The target was a bacterial four helix bundle protein.

Target sequence: MTELTEIDERCDAIEECYEFMLGYAGKGFPSDEGSQVRSHLQRALQAISGLAKAAGNLIEKHRLEPAGKYQAFLAVLDRDARDSLAAIELVLAQPTISSQLIDNLNASIHLRALLTDLFLLHGVLTERLSADPIAASS

Starting binder, a 74-residue miniprotein: MSERFRRLLVYIVILIILQASGGDKERFREMLKELLEILDELEEIVYYSNDPDSEDIRKFIEDLKSFVKKLLSQ

In silico complex, binder last:
């Protein structure tokens, strides 16, 4: 396993939620009764909470340079994570979660922005950490 | 290219197409069908390539085609 285990676990939960929501949006359901949509959203919410802090801990542990550039991007990630949490929480606050509501959530820019941040960060970290065998020391 | 990297890229592509469709389910569906045609062409090009990176590209095309077909099947 890589040094990215916590980040990977959080990404797994977020990705599972995205895949579920893309399918759910196409079903035409007027209500979430009997579905797992709320449980997927709750797990995504937990995975997104603290994501920027988890990434920051990894960057600091490996003393990645230039530190200022990483910190600037962590601020972007944190903002997008907070926006995504707000959108998910609004959806979870509804008495019912229809397929149309999830379609609207999927179309919002907040979740895509977060996923794009994760794509960039994961690519950068994978490259930096696999090129440095220090990853084996922990 | 890691498996997670491919999956994230697949989801990003699909969400970009979803946004481009403007929330119109019929338009989204048509764009997915067009994407499959493009992926078929790209798959053929990659099949004849001797580039060492072609395996990663082939795997990505396969993953994307599989996910698009899943979405189109409802």
């Amino acid at each position: 396993m890589t040094e990215l285990t916590e980040i990977d676990e959080r990404c797994d939960a977020i990705e599972e939620c995205y895949e579920f929501m893309l399918g759910y949006a196409g079903k035409g359901f007027p209500s979430d009764e009997g579905s797992q949509v709320r449980s997927h959203l709750q797990r995504a919410l937990q995975a997104i909470s603290g994501l920027a802090k988890a990434a920051g801990n990894l960057i600091e542990k490996h003393r990645l340079e230039p530190a200022g550039k990483y910190q600037a991007f962590l601020a972007v990630l944190d903002r997008d994570a907070r926006d995504s949490l707000a959108a998910i929480e609004l959806v979870l606050a509804q008495p019912t979660i229809s397929s149309q509501l999830i379609d609207n959530l999927n179309a919002s820019i907040h979740l895509r922005a977060l996923l794009t941040d994760l794509f960039l960060l994961h690519g950068v970290l994978t490259e930096r950490l696999s090129a440095d065998p220090i990853a084996a020391s922990s | 290219m890691s498996e997670r990297f491919r999956r994230l890229l697949v989801y990003i592509v699909i969400l970009i197409i979803l946004q481009a469709s403007g929330g119109d389910k019929e338009r989204f569906r048509e764009m997915l069908k067009e994407l499959l045609e493009i992926l078929d062409e790209l798959e053929e090009i990659v099949y004849y390539s001797n580039d060492p990176d072609s395996e990663d590209i082939r795997k990505f095309i396969e993953d994307l085609k599989s996910f698009v077909k899943k979405l189109l099947s409802q």

The structures and binding outcomes described here were all computed, with no experimental measurement behind them.

## Arg4→Lys + Lys70→Val

The binder mutant Arg4→Lys + Lys70→Val was predicted to bind worse than the starting design, which served as the baseline. Binder Arg4 had formed salt bridges with target Asp8, Asp12 and Glu15, and binder Lys70 with target Glu19. Lysine lacks arginine's broad hydrogen-bonding head and valine has no charge, so either swap could have weakened this pairing. The mutant could not be placed reliably on the target.

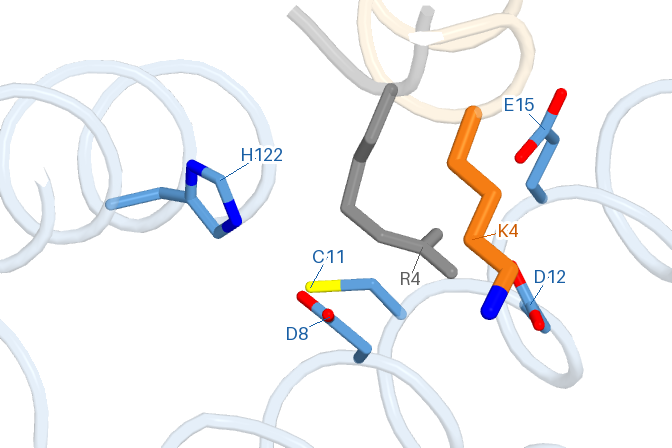
Arg4→Lys near target Asp8, Asp12 and Glu15, with the old side chain gray, the new one orange and target residues blue. The close-ups each come from a single predicted structure, whose polar contacts are dashed; the text goes by what most predictions agree on, which may be fewer bonds.

## Phe67→Trp + Leu71→Pro

Predicted affinity decreased with Phe67→Trp + Leu71→Pro. Both original residues, in the binder's third helix, had rested against target Leu22. Tryptophan needs more room than phenylalanine, and proline tends to break helices, but no dependable bound structure emerged to show whether either was responsible.

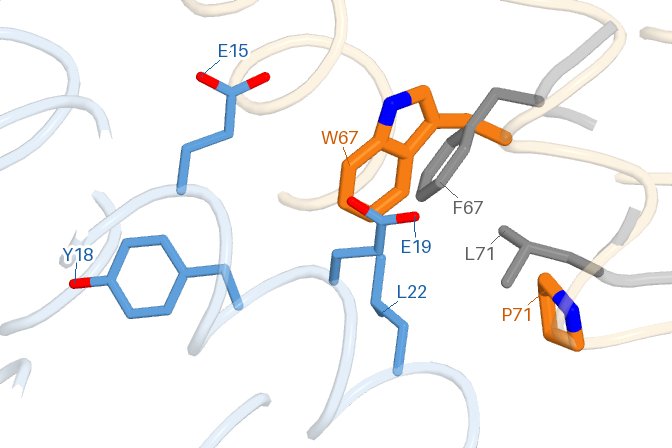
Phe67→Trp + Leu71→Pro beside target Tyr18, Glu19 and Leu22.

## Leu8→Gln + Ile14→Pro

The predicted effect of Leu8→Gln + Ile14→Pro was negative. In the binder's first helix, Leu8 had lain against target Glu15, Leu115 and Phe119, and Ile14 against target Leu22. The mutant's placement was uncertain. A polar amide on a largely nonpolar patch and a proline within the helix were both plausible liabilities.

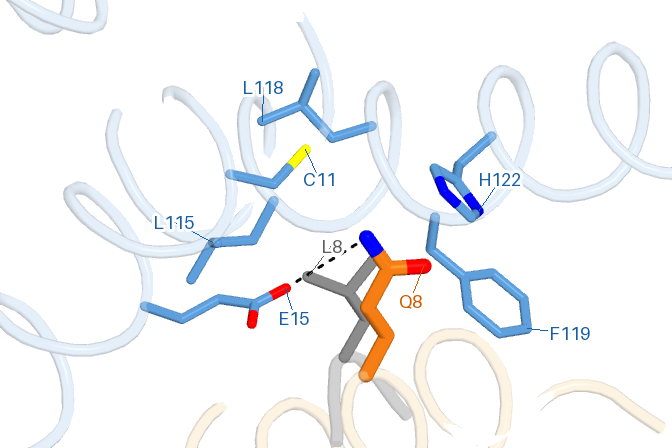
Leu8→Gln among target Glu15, Leu115 and Phe119.

## Arg4→Ile + Leu8→Phe

Arg4→Ile + Leu8→Phe lowered predicted affinity, leaving the starting design as the baseline. Isoleucine could not reproduce the arginine's salt bridges, and phenylalanine may have fitted less well than leucine against target Leu115 and Phe119. Neither explanation could be checked, since the binding geometry remained unresolved.

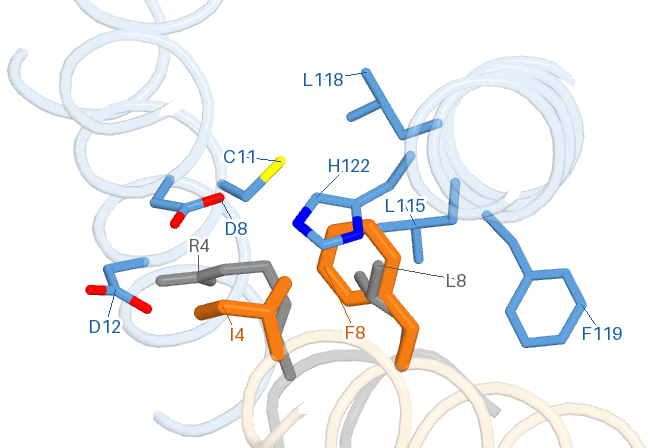
Arg4→Ile + Leu8→Phe with target Asp8, Asp12, Leu115 and Phe119.

## Lys25→Glu

With Lys25→Glu, predicted affinity increased greatly, and the mutant became the baseline. Lys25, in the binder's second helix, had hydrogen-bonded to the backbone of target Ala25. The glutamate instead lay against target Gly26 and Lys27, forming a salt bridge with the latter. Removing a positive charge near that lysine plausibly helped.

The whole binder also shifted. Its Arg4 lost some contact with target Asp8 and Cys11 but reached target Phe119, its Phe5 met target Leu120, and its Tyr11 gained a hydrogen bond to target Glu15. The benefit therefore need not have come from the new salt bridge.

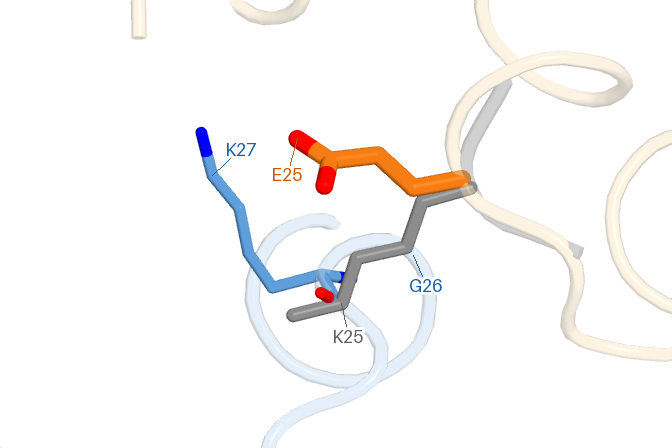
Lys25→Glu beside target Gly26 and Lys27, with the old binder superimposed on the new pose.

## Leu71→Tyr

The Leu71→Tyr mutant was predicted to bind far worse. In the shifted baseline, the leucine had only grazed target Gly23. Tyrosine pressed against target Gly23 and Lys27 and hydrogen-bonded to the backbone of target Gly26. Meanwhile, binder Arg4 and Leu8 lost their packing against target Phe119, and binder Phe5 against target Leu120. The larger ring apparently made its local contacts at the expense of the first helix.

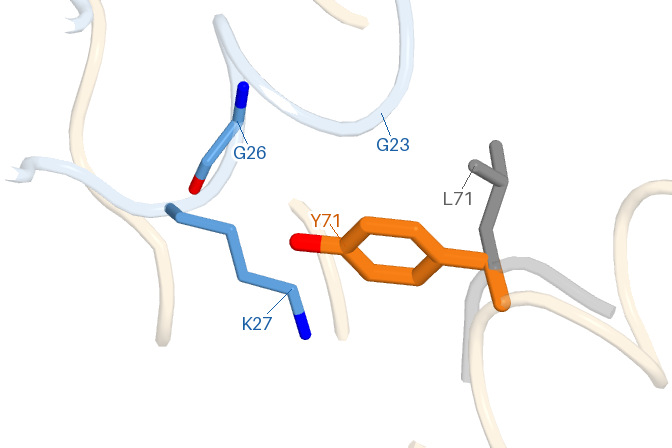
Leu71→Tyr with target Gly23, Gly26 and Lys27.

## Leu15→Gly

Leu15→Gly had a negative predicted effect. The leucine, in the binder's first helix, had spanned target Leu22, Asn106 and Arg112, whereas glycine kept only a faint contact with target Leu22. Some packing against target Phe119 and Leu120 also disappeared. Deleting the side chain probably left a gap, and glycine's flexibility may have loosened the helix.

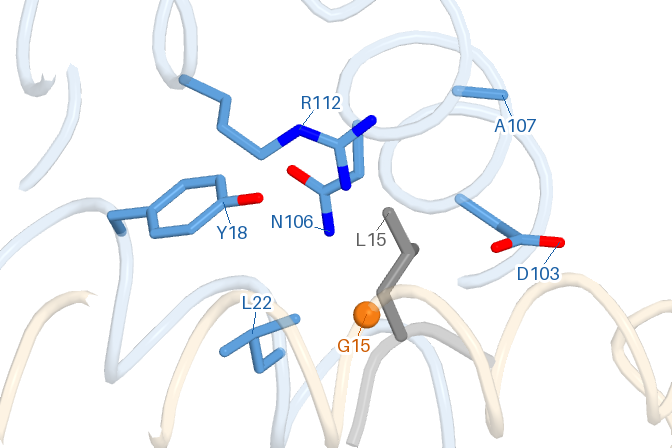
Leu15→Gly among target Leu22, Asn106 and Arg112.

## Arg4→Asn + Phe5→Gln

Predicted affinity fell with Arg4→Asn + Phe5→Gln. The asparagine still touched target Phe119 but lacked the arginine's salt bridges to target Asp8 and Asp12. The glutamine found no lasting partner where phenylalanine had covered target Phe119 and Leu120. Charge pairing and nonpolar packing were lost together, so their costs could not be separated.

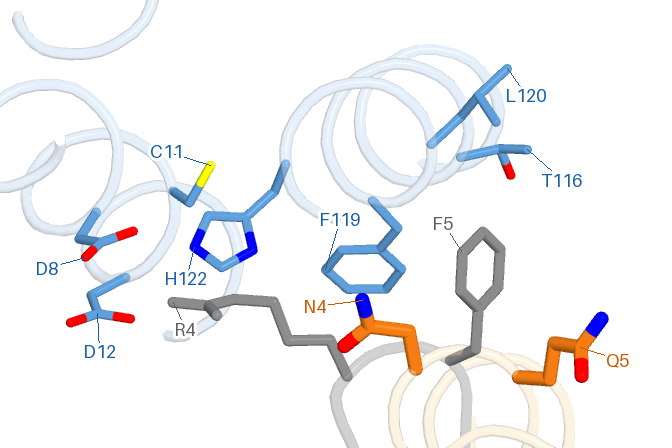
Arg4→Asn + Phe5→Gln near target Asp8, Asp12, Phe119 and Leu120.

## Phe5→Trp + Ile12→Asp

The predicted effect of Phe5→Trp + Ile12→Asp was positive, and both swaps entered the baseline. The tryptophan lay against target Thr116 and Phe119, where phenylalanine had met target Phe119 and Leu120. Further along the first helix, isoleucine had scarcely reached target Arg112, but aspartate formed a salt bridge with it. Binder Leu8 also replaced binder Leu15 in packing against that arginine. The broader ring, the complementary charge or both could have supplied the gain.

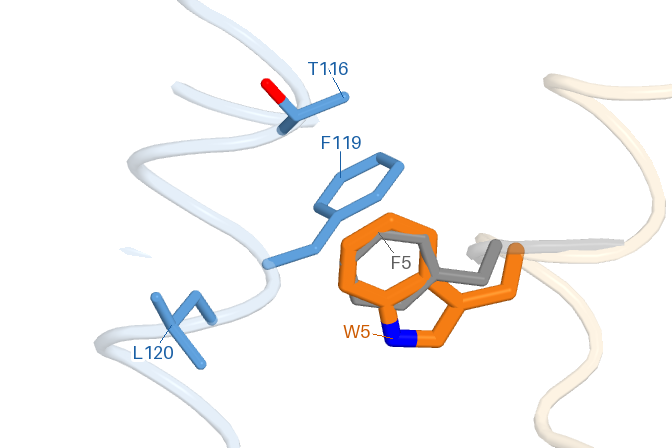
Phe5→Trp beside target Thr116, Phe119 and Leu120.

## Leu18→Ala + Gln19→Arg

The mutant Leu18→Ala + Gln19→Arg was predicted to bind better and became the baseline. Alanine only brushed target Leu22 and Ala25, against which leucine had packed, and binder Ile14 and Phe67 also eased away from target Leu22. The glutamine had made little contact, but arginine lay along target Asp103 and Ala107. It formed a salt bridge with that aspartate and hydrogen-bonded to its backbone and to target Asn104. This polar network was a likely source of improvement, although the smaller neighbor may also have contributed.

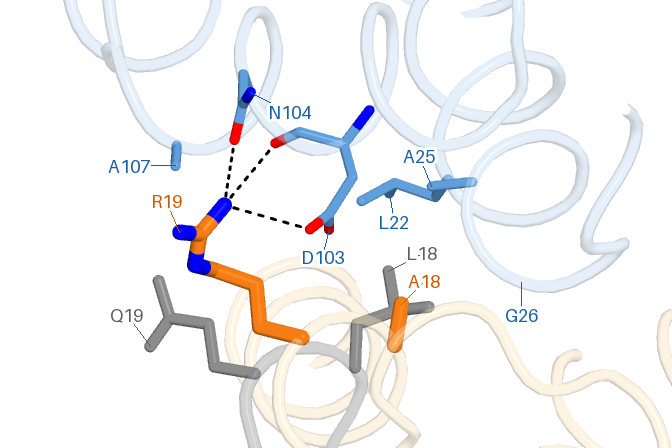
Leu18→Ala + Gln19→Arg with target Leu22, Ala25, Asp103, Asn104 and Ala107.

## Leu8→Asp + Gln74→Thr

Leu8→Asp + Gln74→Thr caused a large decrease in predicted affinity. Aspartate formed a salt bridge with target Arg112 but gave up the leucine's packing against target Leu115 and Phe119. At the binder's C terminus, threonine lost the backbone hydrogen bond that glutamine had made with target Lys27. Binder Arg4 also traded target Asp8 and Asp12 for target Glu15. Placing a charge against nonpolar surface probably cost more than the new pairing returned, though the terminal swap may have shared the blame.

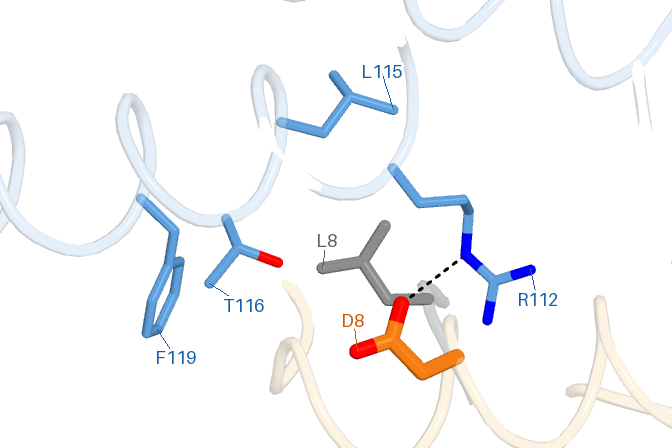
Leu8→Asp among target Arg112, Leu115 and Phe119.

## Ala18→Ile

For Ala18→Ile, the predicted effect was negative. Isoleucine restored packing against target Leu22 and Ala25, but binder Arg19 lost its hydrogen bond to the backbone of target Asp103. This single swap suggested that a small residue was useful here, perhaps because it let the adjacent arginine settle against the target.

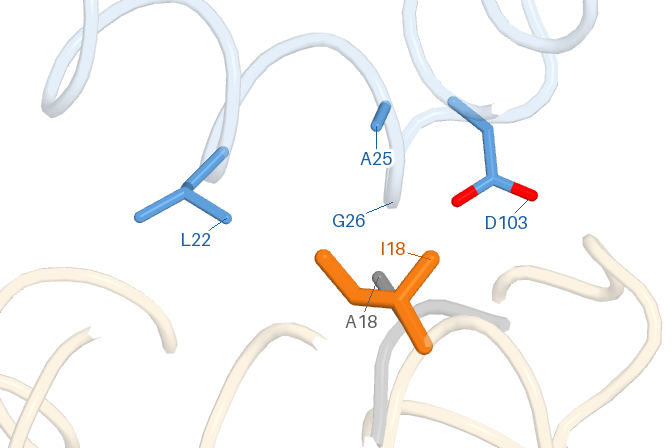
Ala18→Ile near target Leu22, Ala25 and Asp103.

## Glu25→Met

Glu25→Met left predicted affinity essentially unchanged, and the baseline kept glutamate. Methionine still lay against target Lys27, without a salt bridge. That lysine also lost its backbone hydrogen bond with binder Gln74, but no longer sat close to the like charge of binder Arg29. Since a neutral residue served about equally well, the earlier gain at this position may have owed more to removing lysine than to adding an acid.

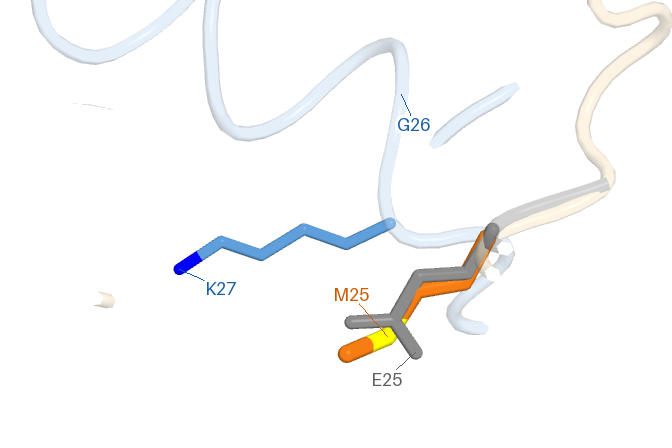
Glu25→Met beside target Gly26 and Lys27.

## Leu9→Trp + Ala18→Lys

Predicted affinity decreased with Leu9→Trp + Ala18→Lys. Binder position 9 remained marginal, skimming target Arg112 with either side chain. The lysine reached target Ala25 and Gly26 and formed a salt bridge with target Asp103, but binder Trp5, Leu8 and Leu15 each lost some packing. The result was consistent with a preference for a small residue at position 18, although an effect of the new tryptophan could not be excluded.

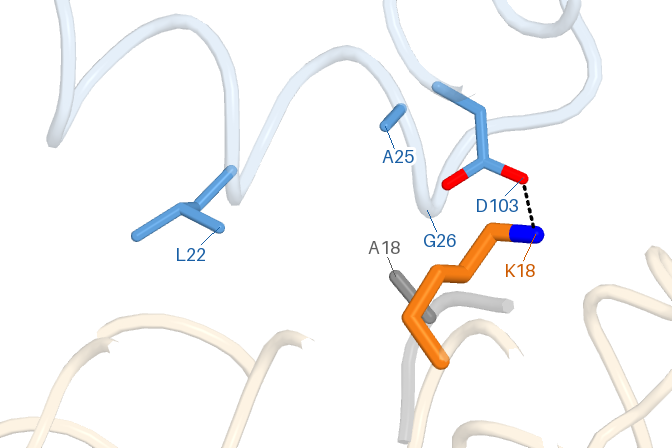
Ala18→Lys with target Ala25, Gly26 and Asp103.

## Tyr11→Ile

The predicted effect of Tyr11→Ile was strongly negative. From the middle of the binder's first helix, tyrosine had packed against target Glu15, Tyr18, Glu19 and Leu22 while hydrogen-bonding to the glutamates. Isoleucine kept much of the packing but could not make those bonds, and binder Lys70 lost its salt bridge to target Glu19. New salt bridges from binder Arg4 and Arg7 did not compensate. The site appeared to favor a broad ring with a polar tip.

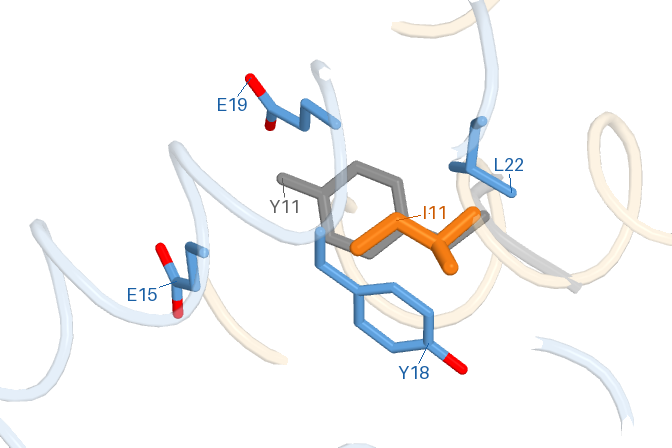
Tyr11→Ile among target Glu15, Tyr18, Glu19 and Leu22.

## Ile14→Leu + Phe28→Gly

With Ile14→Leu + Phe28→Gly, the design was predicted to bind worse. Binder position 14 made only slight contact with target Leu22 before and after. Phe28, in the binder's second helix, had covered target Gly26, a contact that glycine could not maintain, and binder Lys70 lost its pairing with target Glu19. Removing the ring and loosening the helix seemed the likelier cause, but that swap was not tested alone.

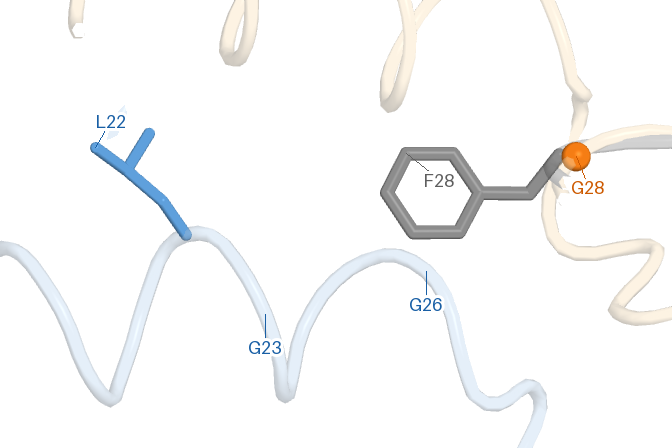
Phe28→Gly near target Leu22, Gly23 and Gly26.

## Leu15→Pro

Leu15→Pro sharply decreased predicted affinity. Proline retained the leucine's contact with target Leu22 but not with target Asn106. Binder Arg19 lost its hydrogen bond to the backbone of target Asp103, and binder Arg4 its salt bridge to target Asp12. Proline cannot donate a helical backbone hydrogen bond, and changes so far apart suggested a distortion of the first helix.

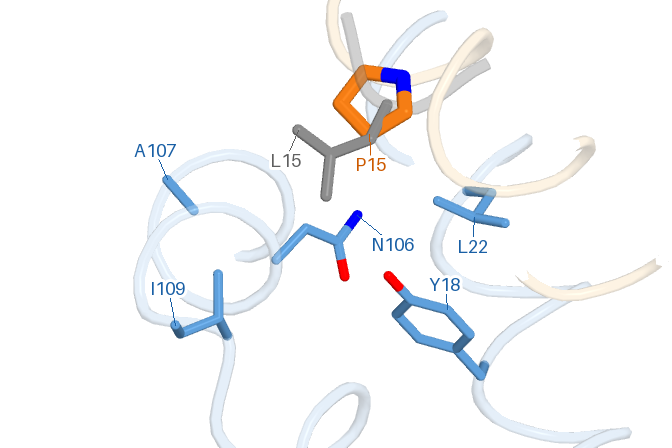
Leu15→Pro with target Tyr18, Leu22 and Asn106.

## The final design and the target's preferences

The best design carried Phe5→Trp + Ile12→Asp + Leu18→Ala + Gln19→Arg + Lys25→Glu. It was predicted to bind far better than the starting design, and its interface was modelled with confidence.

Final sequence: MSERWRRLLVYDVILIIARASGGDEERFREMLKELLEILDELEEIVYYSNDPDSEDIRKFIEDLKSFVKKLLSQ

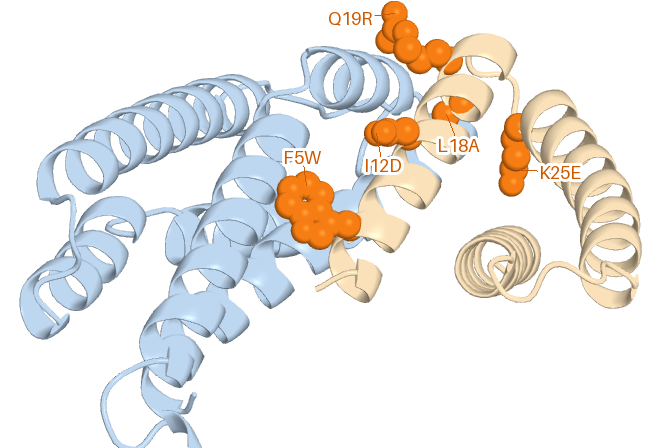
The final complex, with the target pale blue, the binder pale orange and the side chains changed from the start as orange spheres.

The predictions favored an intact first helix that matched the target's mixture of nonpolar and charged surfaces. An aromatic residue at binder position 5 and leucine at position 8 covered the patch around target Phe119, while leucine at position 15 spanned target Leu22 and Asn106. Tyrosine at position 11, strongly preferred to isoleucine, combined packing with hydrogen bonds to target Glu15 and Glu19.

Around this core, the favored design paired opposite charges: binder Arg4 with target Asp8 and Asp12, binder Arg7 with target Glu15, binder Asp12 with target Arg112, binder Arg19 with target Asp103, and binder Lys70 with target Glu19. None of these binder residues was tested in isolation. Single swaps did favor the small alanine over isoleucine at position 18, and glutamate or neutral methionine at position 25, facing target Lys27.

The predictions argued against lysine at position 25, tyrosine at position 71, and glycine or proline in the contacting helices. Less directly, they disfavored polar residues at positions 5 and 8 and the loss of binder Arg4. Added local contacts tended not to improve predicted binding when they came at the expense of the first helix's fit.